Sequence Changes in an Antibody Fv Against YALI0C09592p

The target is YALI0C09592p, a protein from the yeast Yarrowia lipolytica, and the binder is an antibody Fv made of a heavy-chain and a light-chain variable domain.

Target sequence: MKFSLITTTLVLLTVGSALPAPADNAPYACHKTCGEMILDSRKCASGNSWNRDCLCDPGTPFFDALDPCLQCGAALWNDYGSYLEPPLAFCGFPTKPY
Starting binder: VH: EVKLLESGPGLVQPSQTLSLTCTVSGFSLTDSYVSWVRQPPGKGLEWIAAISTTGTEYYNSALKSRLSINRDTSKSQVFLKMNSLQTEDTAIYFCTRYKGDDRSDYWGPGTMVTVSS VL: DIQMTQSPPSLSASLGDKVTITCQASQDISFMLAWYQQKPGKAPRQLIRYADTLQLGTPSRFSGSGSGRDFSFSISNVASEDIASYYCLQTLRLMTFGAGTKLEIK

The two are predicted to dock like this:
């Protein structure tokens, strides 16, 4: 699944970072949801920051992933948190798993 | 030109199912968050459901057990279904489009639904 | 669910007055708040988004402020065309309208 995300978006090649390794004790769906959320934030990159309407608006892919990721992400936050906390803070969203 | 237009049955009986259609033009459903908002006569606005650019469905918690929202992107239509209608469901029902990049919101004119025996 | 407490439920103003409407969220919603105007018999219209950002076509005499839980909406130099009901909407988690404020001109 991870490789299809890399193949589907040339953004992965342009952003330069692989997705974090999964934590052993989180379900696969949580890793997929939070990993896609990281990639969705990179699609909204604008200079050293983000396009607010692309990232933060209701119904964007990043917005849609907020609750699904944060409800399950505590076990994987050591691996995913550094990628997600900055765009979450930019939107004024919660920056930690529930 | 962005337009939204609601269509529905007008008068329905209690316990029946409401089916509403929002027909849109001037934008793609994959580019916009579309919501249903209702307003009982003389009362305030109540958000009831939405469907996101990716097709994710959102529901007002108090109504969720009676609601379904879906869309047909090829026909530019969003559908709302509400089961087990009661007289308290009498309202004007609006569909509305939210997309922040043009700094405008768009609303249909609304359709009146009266639930009465 | 996030509840929005809007005050006052109605107010009466003279032309040229400044009026202020408040909304309080039951939890921190950051800046994810919009203000809507609804004139009698019409669909609502968003005036302000992200608590303080004026939408296209919103006159500069309208303003919004606040973050977190406490938000204000003000109209300076109230005009007769401002006769309407005004609603806040939180957009952080699901969506919740405030109960509304009816503005009348005396």
């Amino acid at each position: 699944m991870k490789f299809s995300l890399i193949t589907t978006t040339l953004v992965l090649l342009t952003v330069g970072s692989a997705l974090p390794a999964p934590a052993d004790n989180a379900p696969y769906a949580c890793h997929k949801t939070c990993g896609e959320m990281i990639l969705d934030s990179r699609k909204c990159a604008s200079g050293n920051s983000w396009n607010r309407d692309c990232l933060c608006d209701p119904g964007t892919p990043f917005f849609d992933a907020l609750d699904p990721c944060l409800q399950c992400g505590a076990a994987l936050w050591n691996d995913y948190g550094s990628y997600l906390e900055p765009p979450l803070a930019f939107c004024g969203f919660p920056t930690k798993p529930y | 030109e962005v337009k939204l237009l609601e269509s529905g049955p007008g008068l329905v009986q209690p316990s029946q199912t409401l089916s509403l259609t929002c027909t849109v033009s001037g934008f793609s459903l994959t580019d916009s968050y579309v919501s249903w908002v209702r307003q009982p006569p003389g009362k305030g606005l109540e958000w009831i459901a939405a469907i996101s650019t990716t097709g994710t469905e959102y529901y007002n918690s108090a109504l969720k057990s009676r609601l379904s929202i879906n869309r047909d992107t090829s026909k530019s239509q969003v559908f709302l279904k509400m089961n087990s209608l009661q007289t308290e469901d009498t309202a004007i029902y609006f569909c509305t489009r939210y997309k922040g990049d043009d700094r405008s919101d768009y609303w249909g004119p609304g359709t009146m639904v009266t639930v009465s025996s | 669910d996030i509840q929005m407490t809007q005050s006052p439920p109605s107010l009466s103003a003279s032309l040229g007055d400044k009026v202020t409407i408040t909304c309080q969220a039951s939890q921190d919603i950051s800046f994810m708040l919009a203000w809507y105007q609804q004139k009698p018999g019409k669909a609502p219209r968003q005036l302000i988004r992200y608590a303080d950002t004026l939408q296209l076509g919103t006159p500069s005499r309208f303003s919004g402020s606040g973050s977190g839980r406490d938000f204000s909406f003000s109209i300076s130099n109230v005009a007769s065309e401002d006769i309407a009901s005004y609603y806040c909407l939180q957009t952080l988690r699901l969506m919740t309208f405030g109960a509304g404020t009816k503005l009348e001109i005396k």

Every effect reported here rests on how a structure prediction model rates the interface, so structures and outcomes alike are computed, not measured. Residues are numbered sequentially along each chain.

1. The first step is the heavy-chain swap Val34Ile, made in the starting design, which serves as the first parent. Val34 lies in the first heavy-chain CDR loop and has no steady contact with the target. The predicted effect of Val34Ile on binding is strongly positive, and the variant becomes the parent. Ile34 does not touch the target either, and the model even drops the light-chain Arg49 salt bridge with target Asp53 and the packing of light-chain Arg93 on target Asp67. The contacts therefore do not explain the gain. Isoleucine is slightly larger than valine and equally greasy, so an indirect effect on the loop's support is possible.

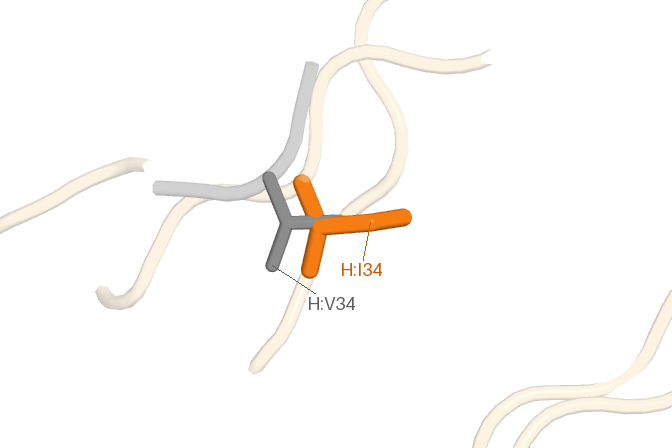
Close-up of heavy-chain Val34Ile, with the old side chain in gray and the new one in orange; target residues would be blue, but none is close enough to be drawn. In every panel, a dashed line is a polar contact in that particular model; the text counts only contacts that most of the models share.

2. The next step is heavy-chain Ser52Arg, in the second CDR loop. In the parent, Ser52 packs against target Gly59 and hydrogen-bonds to target Asp64. The Ser52Arg variant probably binds the target far worse than the parent, which is kept. Arg52 does form a modelled salt bridge with Asp64, but neighboring heavy-chain Thr53 loses its hydrogen bonds with Gly59, and heavy-chain Thr54 no longer packs on target Pro61. A likely reason is size: the long arginine gains a charge pair while disturbing the close fit of the loop around it.

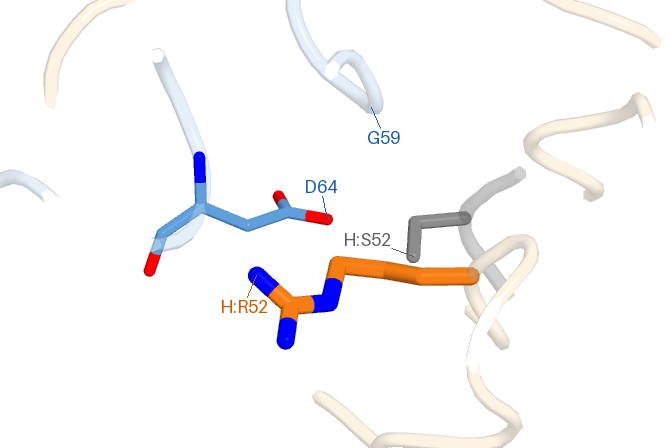
Close-up of heavy-chain Ser52Arg, with target residues Gly59 and Asp64.

3. This step joins two heavy-chain swaps, Thr53Ser + Lys99Asn. Thr53, in the second CDR loop, bonds to the backbone of target Gly59 through both its own backbone and its side chain. Lys99, in the third loop, only just reaches target Asp57. Predicted affinity for Thr53Ser + Lys99Asn: an improvement over the parent, and the pair is carried forward. Ser53 keeps both links to Gly59, while Asn99 hydrogen-bonds to target Asp53 and Asp57. Light-chain Arg49 also regains its salt bridge with Asp53. The short polar side chain of asparagine plausibly suits this acidic patch, but the step cannot divide the credit between the two swaps.

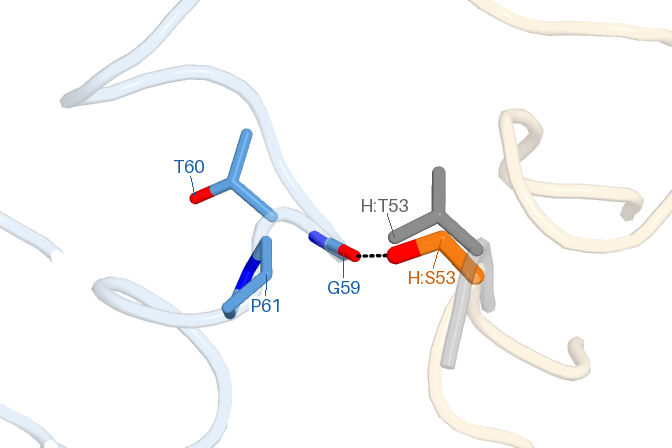
Close-up of heavy-chain Thr53Ser, with target residues Gly59, Thr60 and Pro61.

4. Heavy-chain Ser53Thr now restores the earlier residue at position 53 while Asn99 stays in place. Ser53 holds Gly59 through its backbone and its side chain. Ser53Thr in the binder: likely a poorer binder than the parent, which stays. Thr53 makes the same two links to Gly59, but heavy-chain Asn99 loses its bond to target Asp53 and heavy-chain Tyr98 its packing on target Asp57. Both residues carry a hydroxyl, so the extra methyl group of threonine is the probable culprit. With Asn99 present, serine is thus predicted to be the better choice here; what Asn99 adds by itself remains untested.

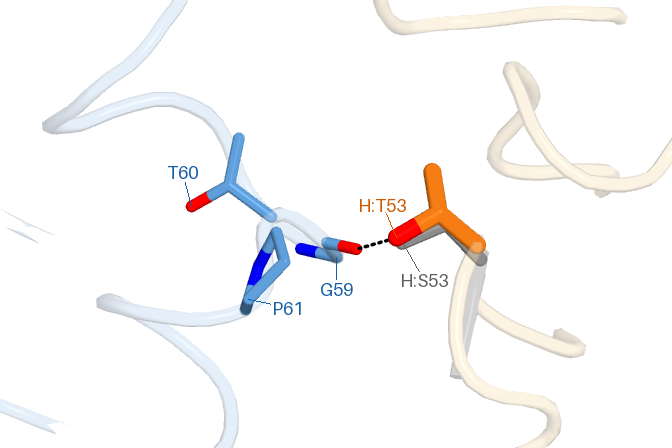
Close-up of heavy-chain Ser53Thr, with target residues Gly59, Thr60 and Pro61.

5. Two swaps on different chains come together: heavy-chain Gly55Tyr + light-chain Met32Trp. Gly55, in the second heavy-chain loop, has no steady target contact. Met32, in the first light-chain loop, packs on target Phe93. The predicted effect of the pair on binding is negative, and the parent is unchanged. Tyr55 finds no steady partner. Trp32 gains much, packing on target Cys56, Asp57 and Phe93 and hydrogen-bonding to the backbone of Cys91. Across the interface, however, heavy-chain Ser53 loses its backbone link to Gly59 and Asn99 its bond to Asp53. The bulk of the new aromatic side chains may force these losses, though neither swap can be blamed alone.

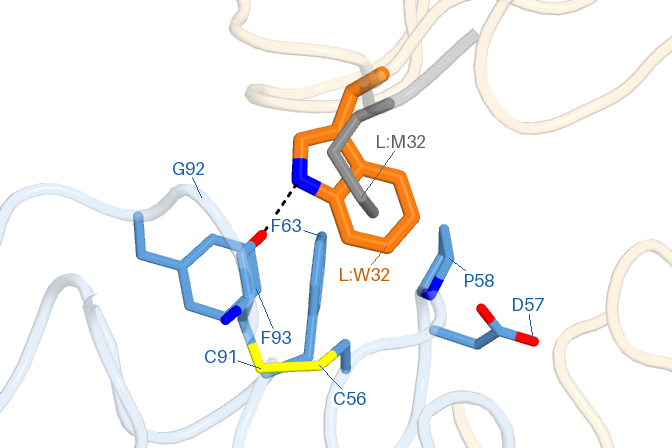
Close-up of light-chain Met32Trp, with target residues including Cys56, Asp57, Phe63, Cys91 and Phe93.

6. The step here is light-chain Tyr50Leu, in the second light-chain loop. Tyr50 packs on target Arg52 and Cys56 and hydrogen-bonds to target Asp57 and to the backbone of Arg52. The Tyr50Leu variant probably binds the target much worse than the parent, which remains in place. Leu50 still packs on Arg52, Asp53 and Asp57, and its backbone bonds to Arg52, but the modelled pose shifts and heavy-chain contacts with Gly59 and Pro61 disappear. Leucine has neither an aromatic ring nor a hydroxyl, so it probably cannot replace tyrosine's mix of packing and polar bonding.

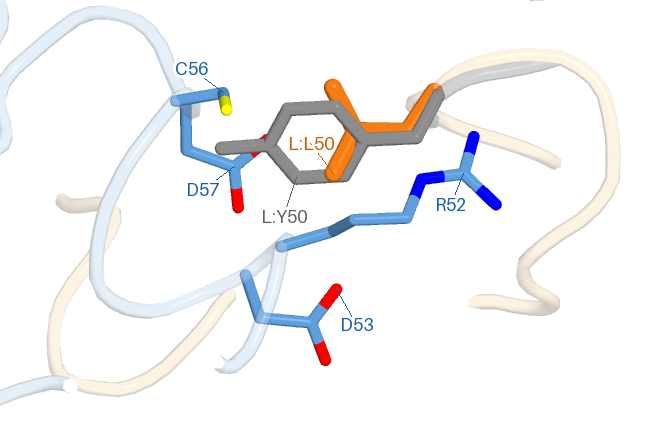
Close-up of light-chain Tyr50Leu, with the old binder laid onto the new pose and target residues Arg52, Asp53, Cys56 and Asp57.

7. Heavy-chain Tyr58Phe removes a single hydroxyl group at the edge of the second CDR loop. Tyr58 hydrogen-bonds to target Asp64. Predicted affinity for Tyr58Phe: a large decline from the parent, which is retained. Phe58 has no steady contact with the target. Elsewhere, heavy-chain Ser53 loses its backbone link to Gly59, and Asn99 its bond to Asp53. Since the ring is preserved, the likely reason is the missing hydroxyl, without which the side chain has nothing polar to offer an aspartate.

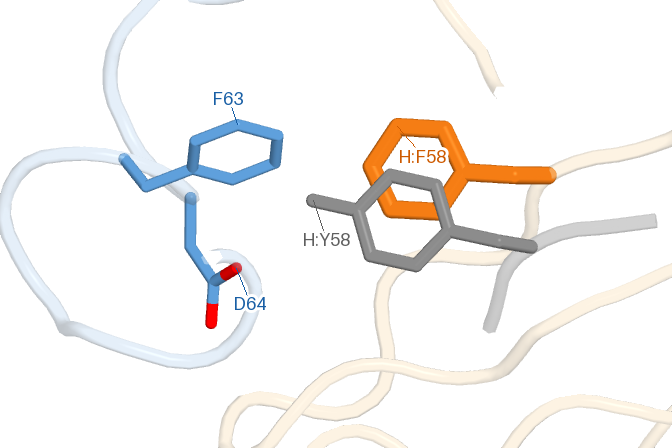
Close-up of heavy-chain Tyr58Phe, with target residues Phe63 and Asp64.

8. Arginine returns at position 52, this time with a light-chain partner: heavy-chain Ser52Arg + light-chain Thr91Gln. Ser52 packs on Gly59 and bonds to Asp64, while Thr91, in the third light-chain loop, packs on target Pro58. Ser52Arg + Thr91Gln in the binder: likely a far poorer binder than the parent, which holds. The model does not settle on a reliable placement for this variant, so no new contacts can be read from it. Both replacements are larger than the residues they displace, and crowding is a reasonable guess. Arg52 alone also fared badly in an earlier parent, but the share due to Gln91 is unknown.

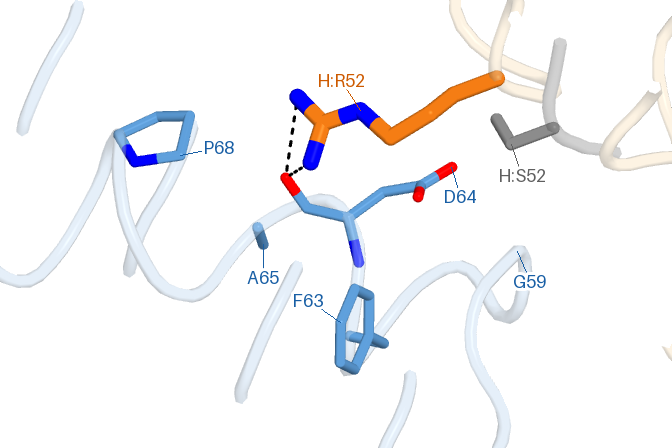
Close-up of heavy-chain Ser52Arg, with target residues Gly59, Phe63, Asp64, Ala65 and Pro68.

9. Heavy-chain Ser53Ile + light-chain Arg93Lys also spans both chains. Ser53 bonds to Gly59 through its backbone and side chain. Arg93, in the third light-chain loop, forms a salt bridge with target Asp67 and a hydrogen bond to target Tyr98. The predicted effect of the pair on binding is strongly negative, and the parent carries on. Ile53 keeps the backbone link and packs on Gly59, Thr60 and Pro61, but its side chain cannot hydrogen-bond. Lys93 makes only marginal contact with Asp67 and Tyr98. Heavy-chain Asn99 and Arg103 also lose their polar links to the target's aspartates. Lost polar bonding is the likely theme, though the two swaps are not separated.

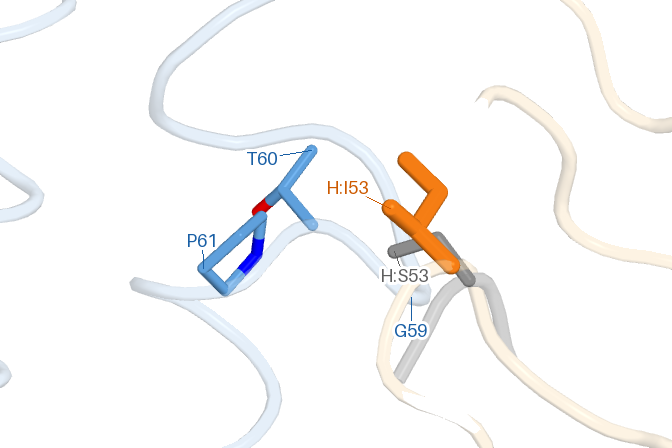
Close-up of heavy-chain Ser53Ile, with target residues Gly59, Thr60 and Pro61.

10. The light-chain swap Ser30Gln falls in the first light-chain loop, where Ser30 packs on target Gly92. The Ser30Gln variant probably binds the target far worse than the parent, so the serine stays. Gln30 packs on the same glycine, and no other contact is seen to change. The contacts therefore leave the large predicted loss unexplained; glutamine's longer side chain may simply fit less easily.

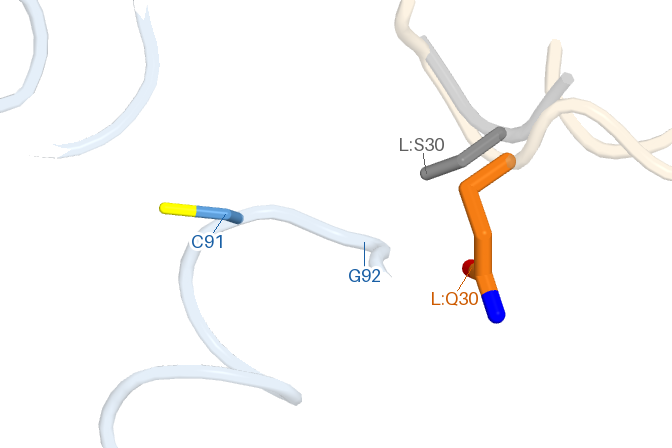
Close-up of light-chain Ser30Gln, with target residues Cys91 and Gly92.

11. Light-chain Arg49His changes a framework residue beside the second light-chain loop. Arg49 forms salt bridges with target Asp53 and Asp57. Predicted affinity for Arg49His: a large decline from the parent, which is kept. His49 only grazes Asp53, and heavy-chain Asn99 loses its bonds to both aspartates. Histidine is shorter than arginine and usually uncharged at neutral pH, so it is probably a weak replacement opposite two acids.

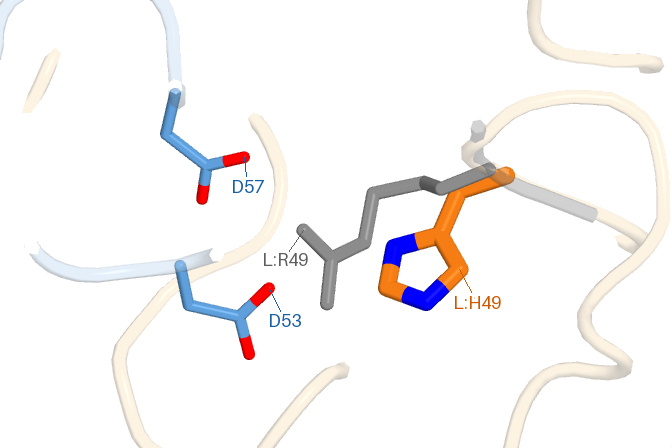
Close-up of light-chain Arg49His, with target residues Asp53 and Asp57.

12. Heavy-chain Tyr33Asn replaces an aromatic residue in the first CDR loop. Tyr33 packs on target Pro58 and Gly59. Tyr33Asn in the binder: likely a far poorer binder than the parent, which stands. The model cannot place this variant reliably, so its contacts are unknown. Asparagine is small and polar, and probably cannot supply the broad packing surface that tyrosine lays over the proline.

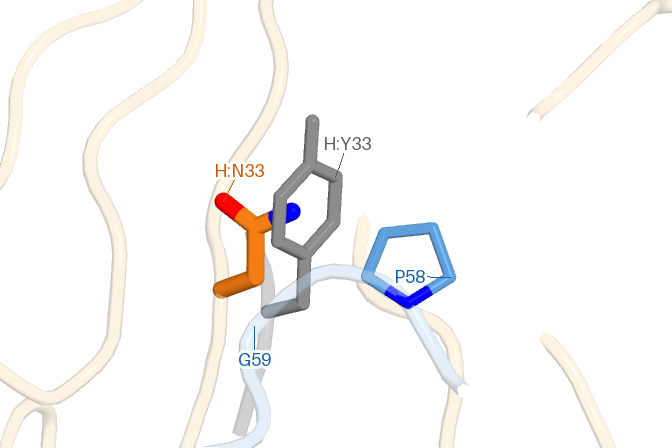
Close-up of heavy-chain Tyr33Asn, with target residues Pro58 and Gly59.

13. Heavy-chain Asp101Gly lies in the third CDR loop, where Asp101 has no steady target contact. The predicted effect of Asp101Gly on binding is positive, and the variant becomes the parent. The backbone of Gly101 now hydrogen-bonds to target Asp57, and the pose shifts: heavy-chain Tyr33 moves its packing from Gly59 to Phe63, while the backbone of heavy-chain Ser53 bonds to Asp64. The swap removes a negative charge close to an acidic part of the target, which probably eases repulsion.

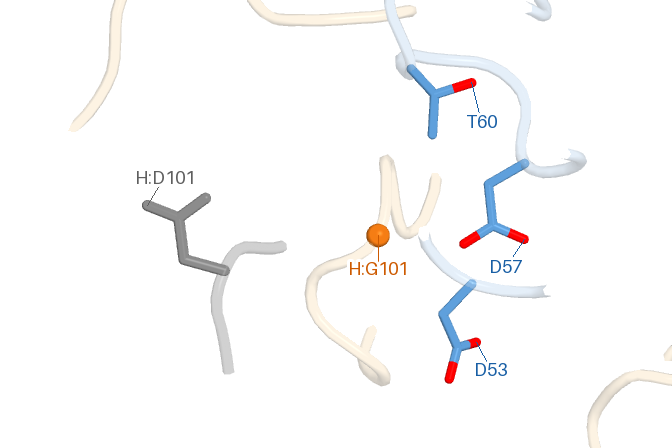
Close-up of heavy-chain Asp101Gly, with the old binder laid onto the new pose and target residues Asp53, Asp57 and Thr60.

14. Heavy-chain Tyr98Ser sits in the same loop, where Tyr98 packs on target Pro58. The Tyr98Ser variant probably binds the target much worse than the parent, which is unchanged. Ser98 has no steady contact, and the neighboring backbone bonds, from Gly100 to Pro58 and from Gly101 to Asp57, vanish as well. Serine is likely too small to replace the tyrosine's packing.

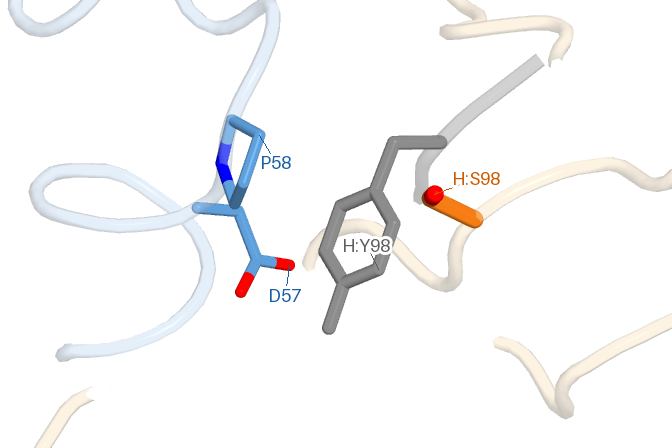
Close-up of heavy-chain Tyr98Ser, with target residues Asp57 and Pro58.

15. Light-chain Arg93Val tests position 93 by itself. Arg93 forms a salt bridge with target Asp67. Predicted affinity for Arg93Val: a large decline from the parent, which is retained. Val93 has no steady contact, and the pose shifts, with heavy-chain Tyr33 and Ser52 packing on Gly59 again. Valine has no charge to offer the aspartate, which is the likely reason for the loss.

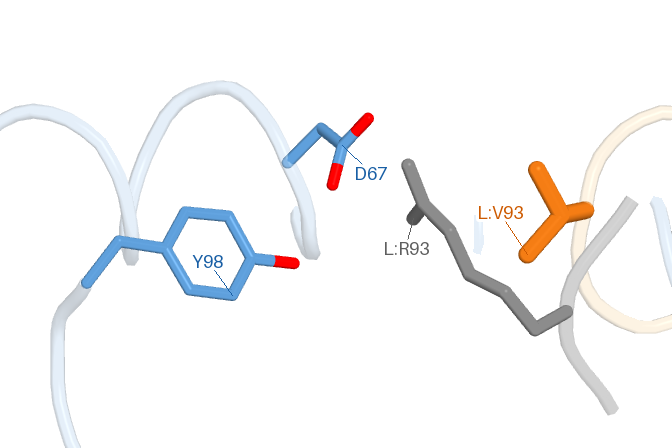
Close-up of light-chain Arg93Val, with target residues Asp67 and Tyr98.

The overall best is therefore the parent formed at step 13. It carries the heavy-chain swaps Val34Ile, Thr53Ser, Lys99Asn and Asp101Gly, leaves the light chain untouched, and is predicted to bind far better than the starting design.

Final binder: VH: EVKLLESGPGLVQPSQTLSLTCTVSGFSLTDSYISWVRQPPGKGLEWIAAISSTGTEYYNSALKSRLSINRDTSKSQVFLKMNSLQTEDTAIYFCTRYNGGDRSDYWGPGTMVTVSS VL: DIQMTQSPPSLSASLGDKVTITCQASQDISFMLAWYQQKPGKAPRQLIRYADTLQLGTPSRFSGSGSGRDFSFSISNVASEDIASYYCLQTLRLMTFGAGTKLEIK

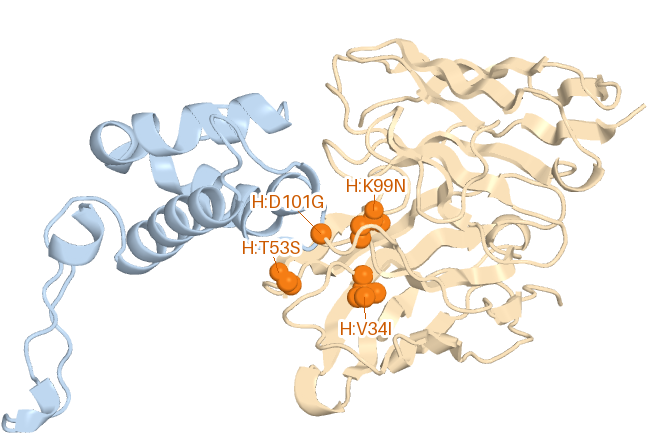
The whole final complex, with the target in pale blue, the binder in pale orange, and the side chains that differ from the start as orange spheres.

What this target wants from a binder, as far as the predictions show, is positive charge and hydrogen bonding opposite its aspartates, with aromatic packing around Pro58. Light-chain positions 49 and 93 favor arginine, facing Asp53 and Asp67: histidine at 49 and valine at 93 are both predicted to cost much, and lysine at 93 fared badly only alongside another swap. Heavy-chain positions 33 and 98 favor tyrosine for packing on Pro58. Heavy-chain position 58 and light-chain position 50 also favor tyrosine, the first apparently for its hydroxyl.

In the second heavy-chain loop, the predictions favor small hydroxyl side chains. Serine at 52 outdoes arginine, and serine at 53 outdoes threonine once Asn99 is present; isoleucine at 53 was tried only in a pair. In the third loop, glycine at 101 is preferred to aspartate, and asparagine at 99 looks promising but was never tested alone. Isoleucine at heavy-chain 34 and serine at light-chain 30 are favored for reasons the contacts do not reveal.

What to avoid follows: negative charge near the target's acids, loss of the arginines or tyrosines, and bulk in the tight loops, even when it brings new contacts of its own.